Varying a minibinder against a DUF2170 protein

The target was a DUF2170 domain-containing protein from Xanthomonadales. The site lay across several of its beta strands and the loops beside them.

Target sequence: MTGRDTRELHRQLDKRYADTNDITVELIDEAEPVINLTLHAYGDMQVQVAASSSQIAVSTVLVDAELVRDRSGFNDACMRINPINPLSNLGLTQIGGRDTYIVFGELSTQASMDELDEELQALALNTLDAAETLKTHFL

Starting minibinder, 84 residues: GELRKRQIETAKWMAASHTMTDLAYEIMESGDKDEKAIKEFLDAAENMIKFEAKEPLKELKKVLDNRLGGKSKKVMEIVDKVLN

The predicted pose of the binder on its target:
């Protein structure tokens, strides 16, 4: 049950980051819980974490597709960058009829808090690198 | 605002889709007889709609159809019902 696994993960993350200024942990307390992390070392980047019984998913938004010129060239560039990215990759999703480019990754639910921390740092760097590398496609 | 809402809904539907994939295999392996897995699969599929993730659900349907090789009519029936 995803909600229970996410609440347990939240307790672990809250404990891990309790004594640091680097990451603020927030549980979005709804019937379908999600963890929101603010990564202060990365310009207050907002990263979402949720769990299923088998996987921990992490994600952040890169850019709304409406703000991308030349979607075909942009998609090609994203695909070429993905093999270079450690631990997380670019994707295209749609929510409410609106296309959004994200950076996302997955871990086993057996992953340690250290492994999750490493994933978060890599995802943040991949997101910033993507934004800089691909910025000529924005607007 | 709207960006934060979309960020949260993305995380929710990704988790729901992973849950659906896990349960689809359980349902298939039971010969469509695992009533608990079927109920949980339906709940997760309805959540995809609630999270405004109808298009990801359509893509997930294609993936599940390929992976199961047509061996669970119940899985496909539920996804079709929720999409309609």
């Amino acid at each position: 049950m995803t909600g229970r696994d996410t609440r347990e993960l939240h307790r672990q993350l809250d404990k891990r980051y309790a004594d640091t200024n680097d990451i603020t942990v927030e549980l979005i307390d709804e019937a379908e819980p999600v963890i929101n992390l603010t990564l202060h070392a990365y310009g207050d980047m907002q990263v979402q974490v949720a769990a299923s019984s088998s996987q921990i998913a992490v994600s952040t938004v890169l850019v709304d597709a409406e703000l991308v010129r030349d979607r075909s060239g942009f998609n090609d560039a994203c695909m070429r960058i993905n093999p270079i990215n450690p631990l997380s990759n670019l994707g295209l999703t749609q929510i409410g009829g609106r296309d959004t480019y994200i950076v996302f990754g997955e871990l086993s639910t057996q992953a340690s808090m250290d492994e999750l921390d490493e994933e978060l740092q890599a995802l943040a760097l991949n997101t910033l690198d993507a934004a800089e590398t691909l910025k000529t496609h924005f607007l | 605002g709207e960006l934060r809402k979309r960020q949260i809904e993305t995380a929710k539907w990704m988790a729901a889709s992973h849950t659906m994939t896990d349960l689809a295999y359980e349902i298939m392996e039971s010969g469509d007889k695992d009533e608990k897995a079927i109920k949980e699969f339906l709940d997760a599929a309805e959540n995809m709609i609630k999270f405004e993730a109808k298009e990801p659900l359509k893509e997930l349907k294609k993936v599940l159809d390929n992976r199961l090789g047509g061996k669970s009519k119940k899985v496909m029936e539920i996804v079709d019902k929720v999409l309609n």

All structures were predicted, and each binding outcome was computed from them rather than measured. Each trial was compared with the baseline, the best design up to that point.

Trial 1 changed binder alanine 53, in a loop, to leucine. The starting design could not be placed reliably on the target, so its contacts were unknown. The mutation was predicted to be harmless but brought no gain, and it was not kept. Placement remained uncertain.

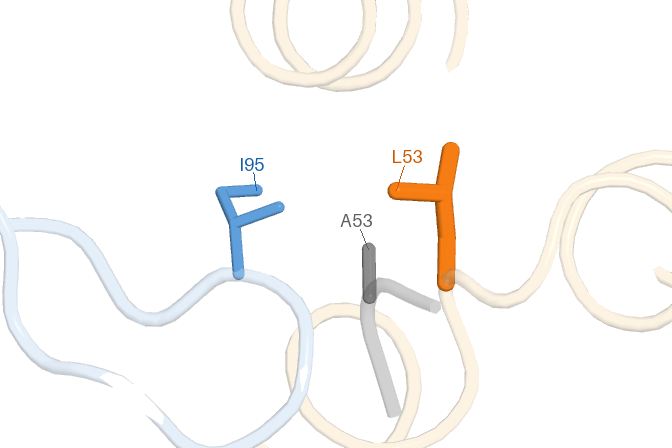
Alanine 53 to leucine near target Ile95, with the old side chain gray, the new one orange and the target blue. Here and below, any dashes link polar atoms that lie close in one sampled model; the text follows the consensus of the predictions, so the two can differ.

Trial 2 changed aspartate 22, in the binder's first helix, to asparagine, removing a negative charge. It came out behind in the prediction. With neither version docked reliably, no contact could explain why.

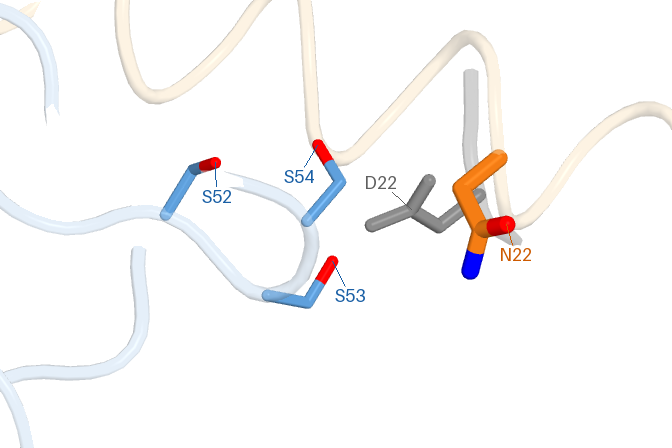
Aspartate 22 to asparagine, with target Ser52, Ser53 and Ser54.

Trial 3 shortened isoleucine 8, in the same helix, to alanine. This was a predicted loss. Giving up hydrophobic surface may have mattered, although the binder's position was still unresolved.

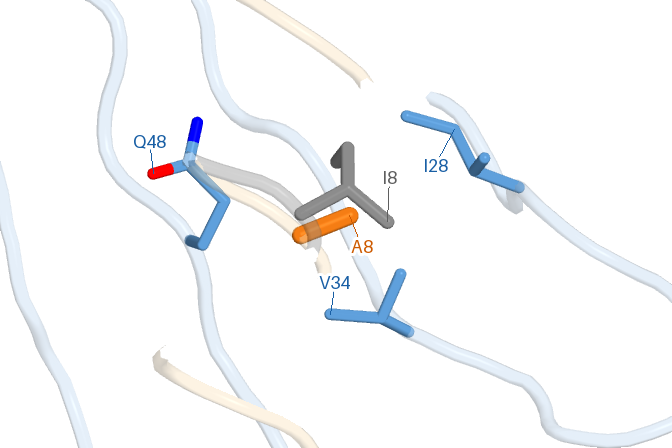
Isoleucine 8 to alanine, with target Ile28, Val34 and Gln48.

Trial 4 enlarged alanine 11, about a turn further along, to leucine. The mutation was predicted to impair binding. Again there were no dependable contacts to interpret.

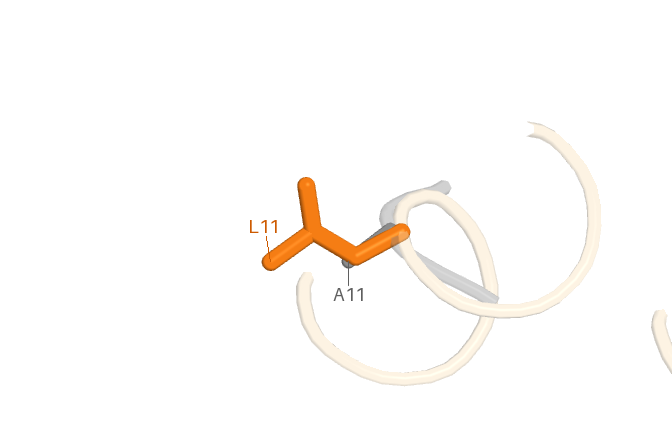
Alanine 11 to leucine, with the old binder overlaid on the new pose and no target residue near enough to draw.

Trial 5 changed threonine 10, another first-helix residue with unknown contacts, to isoleucine. The result was a large predicted gain, and this design became the baseline. The binder now had a defined placement, with Ile10 against target Thr93, Ile95 and Ile102. Both side chains branch near the backbone, but isoleucine has hydrocarbon in place of threonine's hydroxyl, which probably suited this largely nonpolar patch.

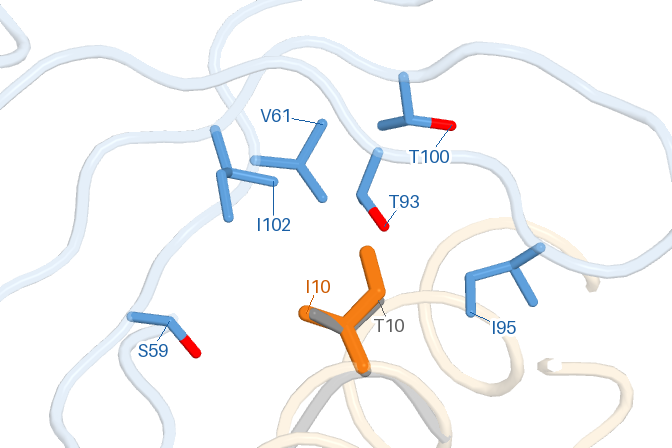
Threonine 10 to isoleucine, among target residues including Thr93, Ile95 and Ile102.

Trial 6 changed binder alanine 53, which grazed target Gln94 and Ile95, to glutamine. It came out far behind in the prediction. Gln53 found no lasting partner, and neighboring Glu52 lost its backbone hydrogen bond to target Gly96. Binder Arg6 and His18 also lost their packing against target Ile95 and Gln55, respectively. The longer polar side chain may have unsettled the loop and shifted the binder.

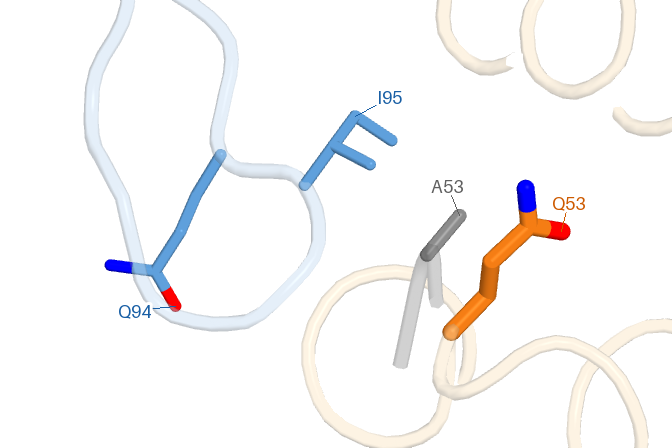
Alanine 53 to glutamine, beside target Gln94 and Ile95.

Trial 7 combined two mutations in the first helix, glutamate 9 to asparagine and methionine 14 to arginine. Glu9 had rested on target Ile95, and Met14 on target Ala57 and Phe104. The pair was predicted to be helpful, and both were carried forward. Asn9 only brushed Ile95. Arg14 kept methionine's packing partners, while adding hydrogen bonds to the backbone of target Val58 and Gly105 and a salt bridge to target Glu106. Binder Arg6 stopped packing against target Thr100. Arginine's hydrocarbon stem and charged tip plausibly suited this mixed surface, but neither mutation was tested alone.

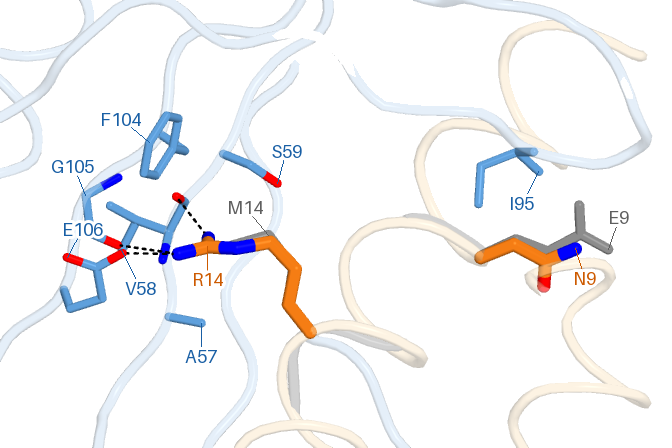
Methionine 14 to arginine and glutamate 9 to asparagine, with target residues including Ala57, Ile95, Phe104 and Glu106.

Trial 8 changed binder histidine 18 to asparagine and glutamate 52 to valine. His18, in the first helix, had lain against target Ser52 and Gln55, while Glu52 linked the binder's loop to target Gly96. Together the mutations were predicted to be harmful. Asn18 retained the packing and added hydrogen bonds to target Ser52 and Ser54, but Val52 lost hold of Gly96. The salt bridge from binder Lys50 to target Glu32 also disappeared. Losses around the loop may have outweighed the new bonds, though the two effects could not be separated.

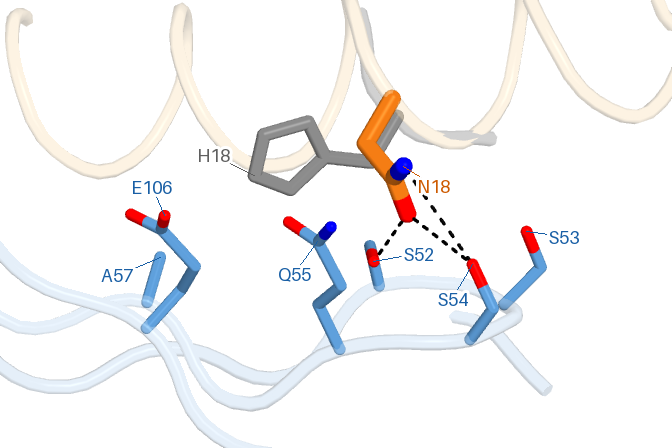
Histidine 18 to asparagine, with target residues including Ser52, Ser54 and Gln55.

Trial 9 shortened binder glutamate 52, the partner of target Gly96, to aspartate. The prediction was essentially unchanged, and the baseline stood. Asp52 preserved both the packing and the backbone hydrogen bond, suggesting that glutamate's extra length was unnecessary.

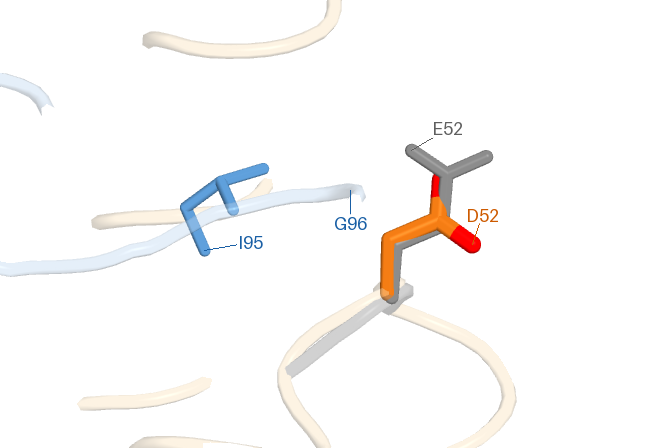
Glutamate 52 to aspartate, beside target Ile95 and Gly96.

Trial 10 changed asparagine 47, a second-helix residue in faint contact with target Glu32, to leucine. This was predicted to be neutral and was not retained. Leu47 settled against Glu32, but a nonpolar side chain probably had little to gain beside a carboxylate.

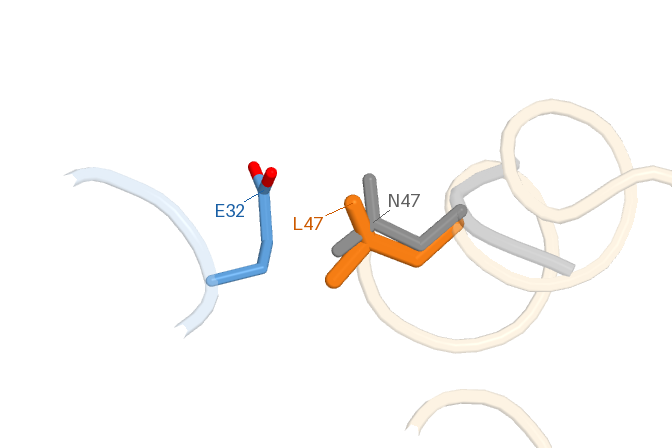
Asparagine 47 to leucine, next to target Glu32.

Trial 11 changed binder alanine 11 to leucine and proline 56 to serine. Ala11 had sat against target Val34 and Gln48, while Pro56, in the third helix, skimmed target Thr93 and Gln94. The predicted loss was large. Ser56 kept the same faint contacts, and Leu11 additionally reached target Val49, Ala50 and Ala57. However, binder Arg14 no longer packed against Ala57, nor binder His18 against target Gln55. Leucine may have displaced the helix, although this trial alone could not assign the cause.

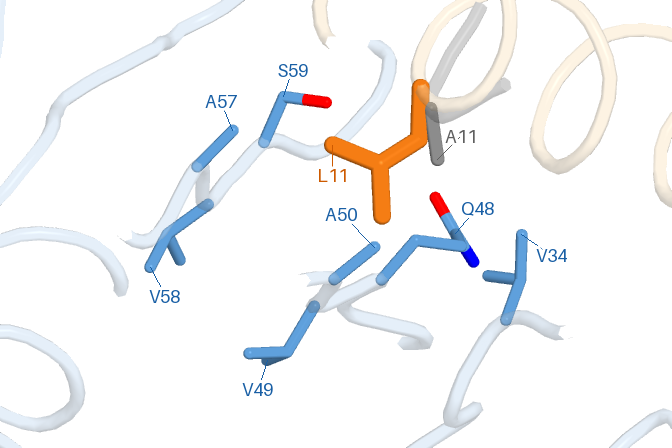
Alanine 11 to leucine, with target residues including Val34, Gln48, Ala50 and Ala57.

Trial 12 changed arginine 6, in the first helix, to proline. On the target, it had formed a salt bridge with Asp64, hydrogen-bonded to Thr100 and leaned on Ile95, while lying near the like-charged Arg98. The mutation was predicted to impair binding. Pro6 kept only a glancing contact with Ile95, and binder Leu3 lost its packing against target Val61. The missing polar bonds and proline's tendency to disrupt helices could both have contributed.

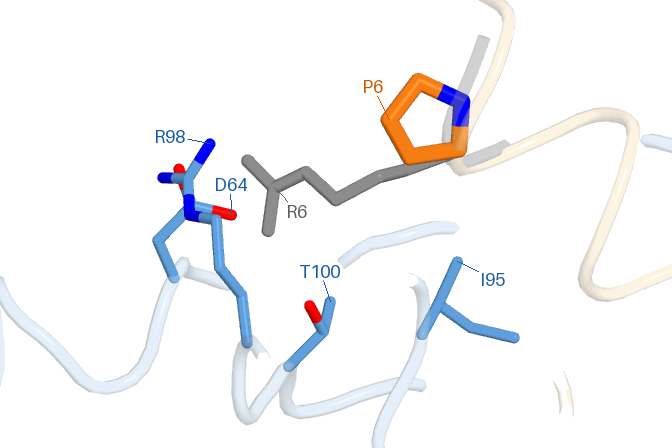
Arginine 6 to proline, with target Asp64, Ile95, Arg98 and Thr100.

Trial 13 repeated alanine 53 to glutamine on the newer baseline, where the alanine still lightly touched target Gln94 and Ile95. Once more it was predicted to be very harmful. Gln53 made no stable contact, binder Glu52 let go of target Gly96, and binder Lys50 lost its salt bridge to target Glu32. New contacts elsewhere apparently did not compensate for a disturbed loop. Size alone was not established as the cause, since leucine had been neutral here, albeit in a design without a settled placement.

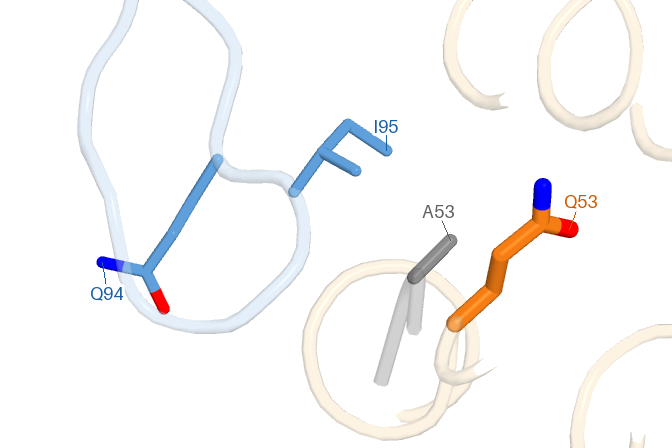
Alanine 53 to glutamine, near target Gln94 and Ile95.

Trial 14 changed binder alanine 11, still against target Val34 and Gln48, to leucine alone. It came out far behind in the prediction, so a large loss did not require the serine of trial 11. Leu11 touched more of the target, but binder Arg14 again lost its packing against target Ala57, and binder Lys12 switched its salt bridge from target Asp29 to Glu30. The helix probably sat too close to the strands here to accept leucine without shifting. Added contacts can reflect crowding.

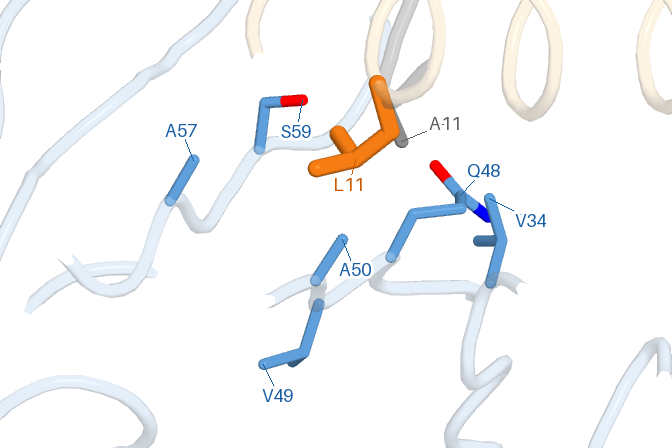
Alanine 11 to leucine, with target Val34, Gln48, Val49, Ala50, Ala57 and Ser59.

Trial 15 changed tryptophan 13, in the first helix, to methionine. The tryptophan had hydrogen-bonded to target Thr93 and rested on target Ile95. The mutation was predicted to improve binding and entered the baseline. Met13 gave up the hydrogen bond but packed against both residues. Binder Asn9 and Pro56 also made fuller contact with target Ile95 and Gln94, respectively. A slimmer, flexible side chain may have let the surfaces fit more closely.

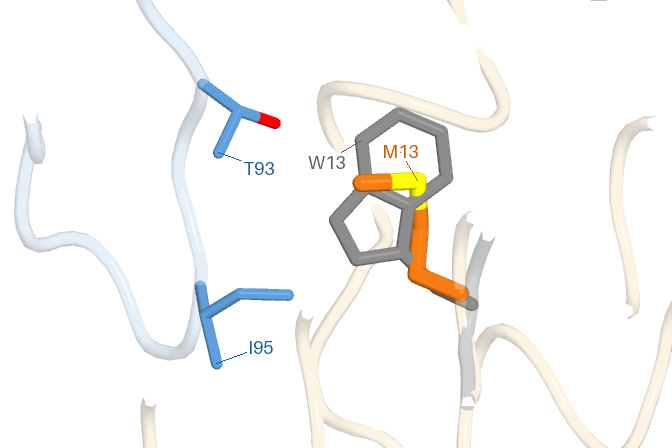
Tryptophan 13 to methionine, with target Thr93 and Ile95.

Trial 16 changed aspartate 43, a second-helix residue with no persistent target contact, to lysine. The charge reversal came out level in the prediction and was not kept. Lys43 only just reached target Glu32, probably too marginally for the opposite charges to matter.

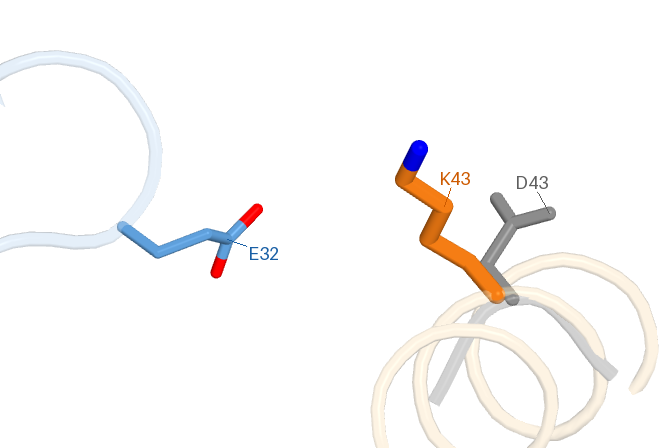
Aspartate 43 to lysine, near target Glu32.

The best design came from trial 15 and carried glutamate 9 to asparagine, threonine 10 to isoleucine, tryptophan 13 to methionine and methionine 14 to arginine. It finished far ahead of the start in the prediction, with a confidently modelled interface.

Final sequence: GELRKRQINIAKMRAASHTMTDLAYEIMESGDKDEKAIKEFLDAAENMIKFEAKEPLKELKKVLDNRLGGKSKKVMEIVDKVLN

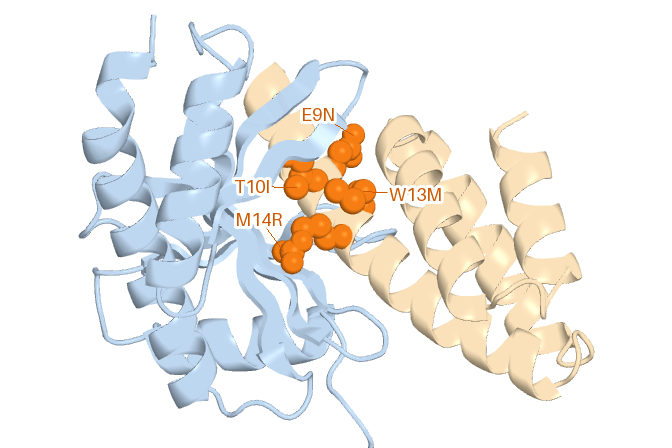
The whole final complex, with the target pale blue, the binder pale orange and the side chains that differ from the start as orange spheres.

Against this target, the predictions favored an interface carried mainly by the binder's first helix. They preferred nonpolar isoleucine at position 10 and flexible methionine at 13, both against target Thr93 and Ile95, with a small alanine at 11. Arginine suited position 6, opposite target Asp64. Arginine at 14, reaching target Phe104 and Glu106, was favored together with asparagine at 9. Binder Ile8 and Asp22 also appeared worth keeping: in the final model, the former met target Ile28 and Val34, and the latter hydrogen-bonded to target Ser53 and Ser54.

In the binder's loop, the predictions favored glutamate or aspartate at 52, with its backbone bonded to target Gly96. They were indifferent to the mutations tried at 43 and 47. They argued against proline at 6, alanine at 8, leucine at 11, asparagine at 22, glutamine at 53, and the pairing of asparagine at 18 with valine at 52.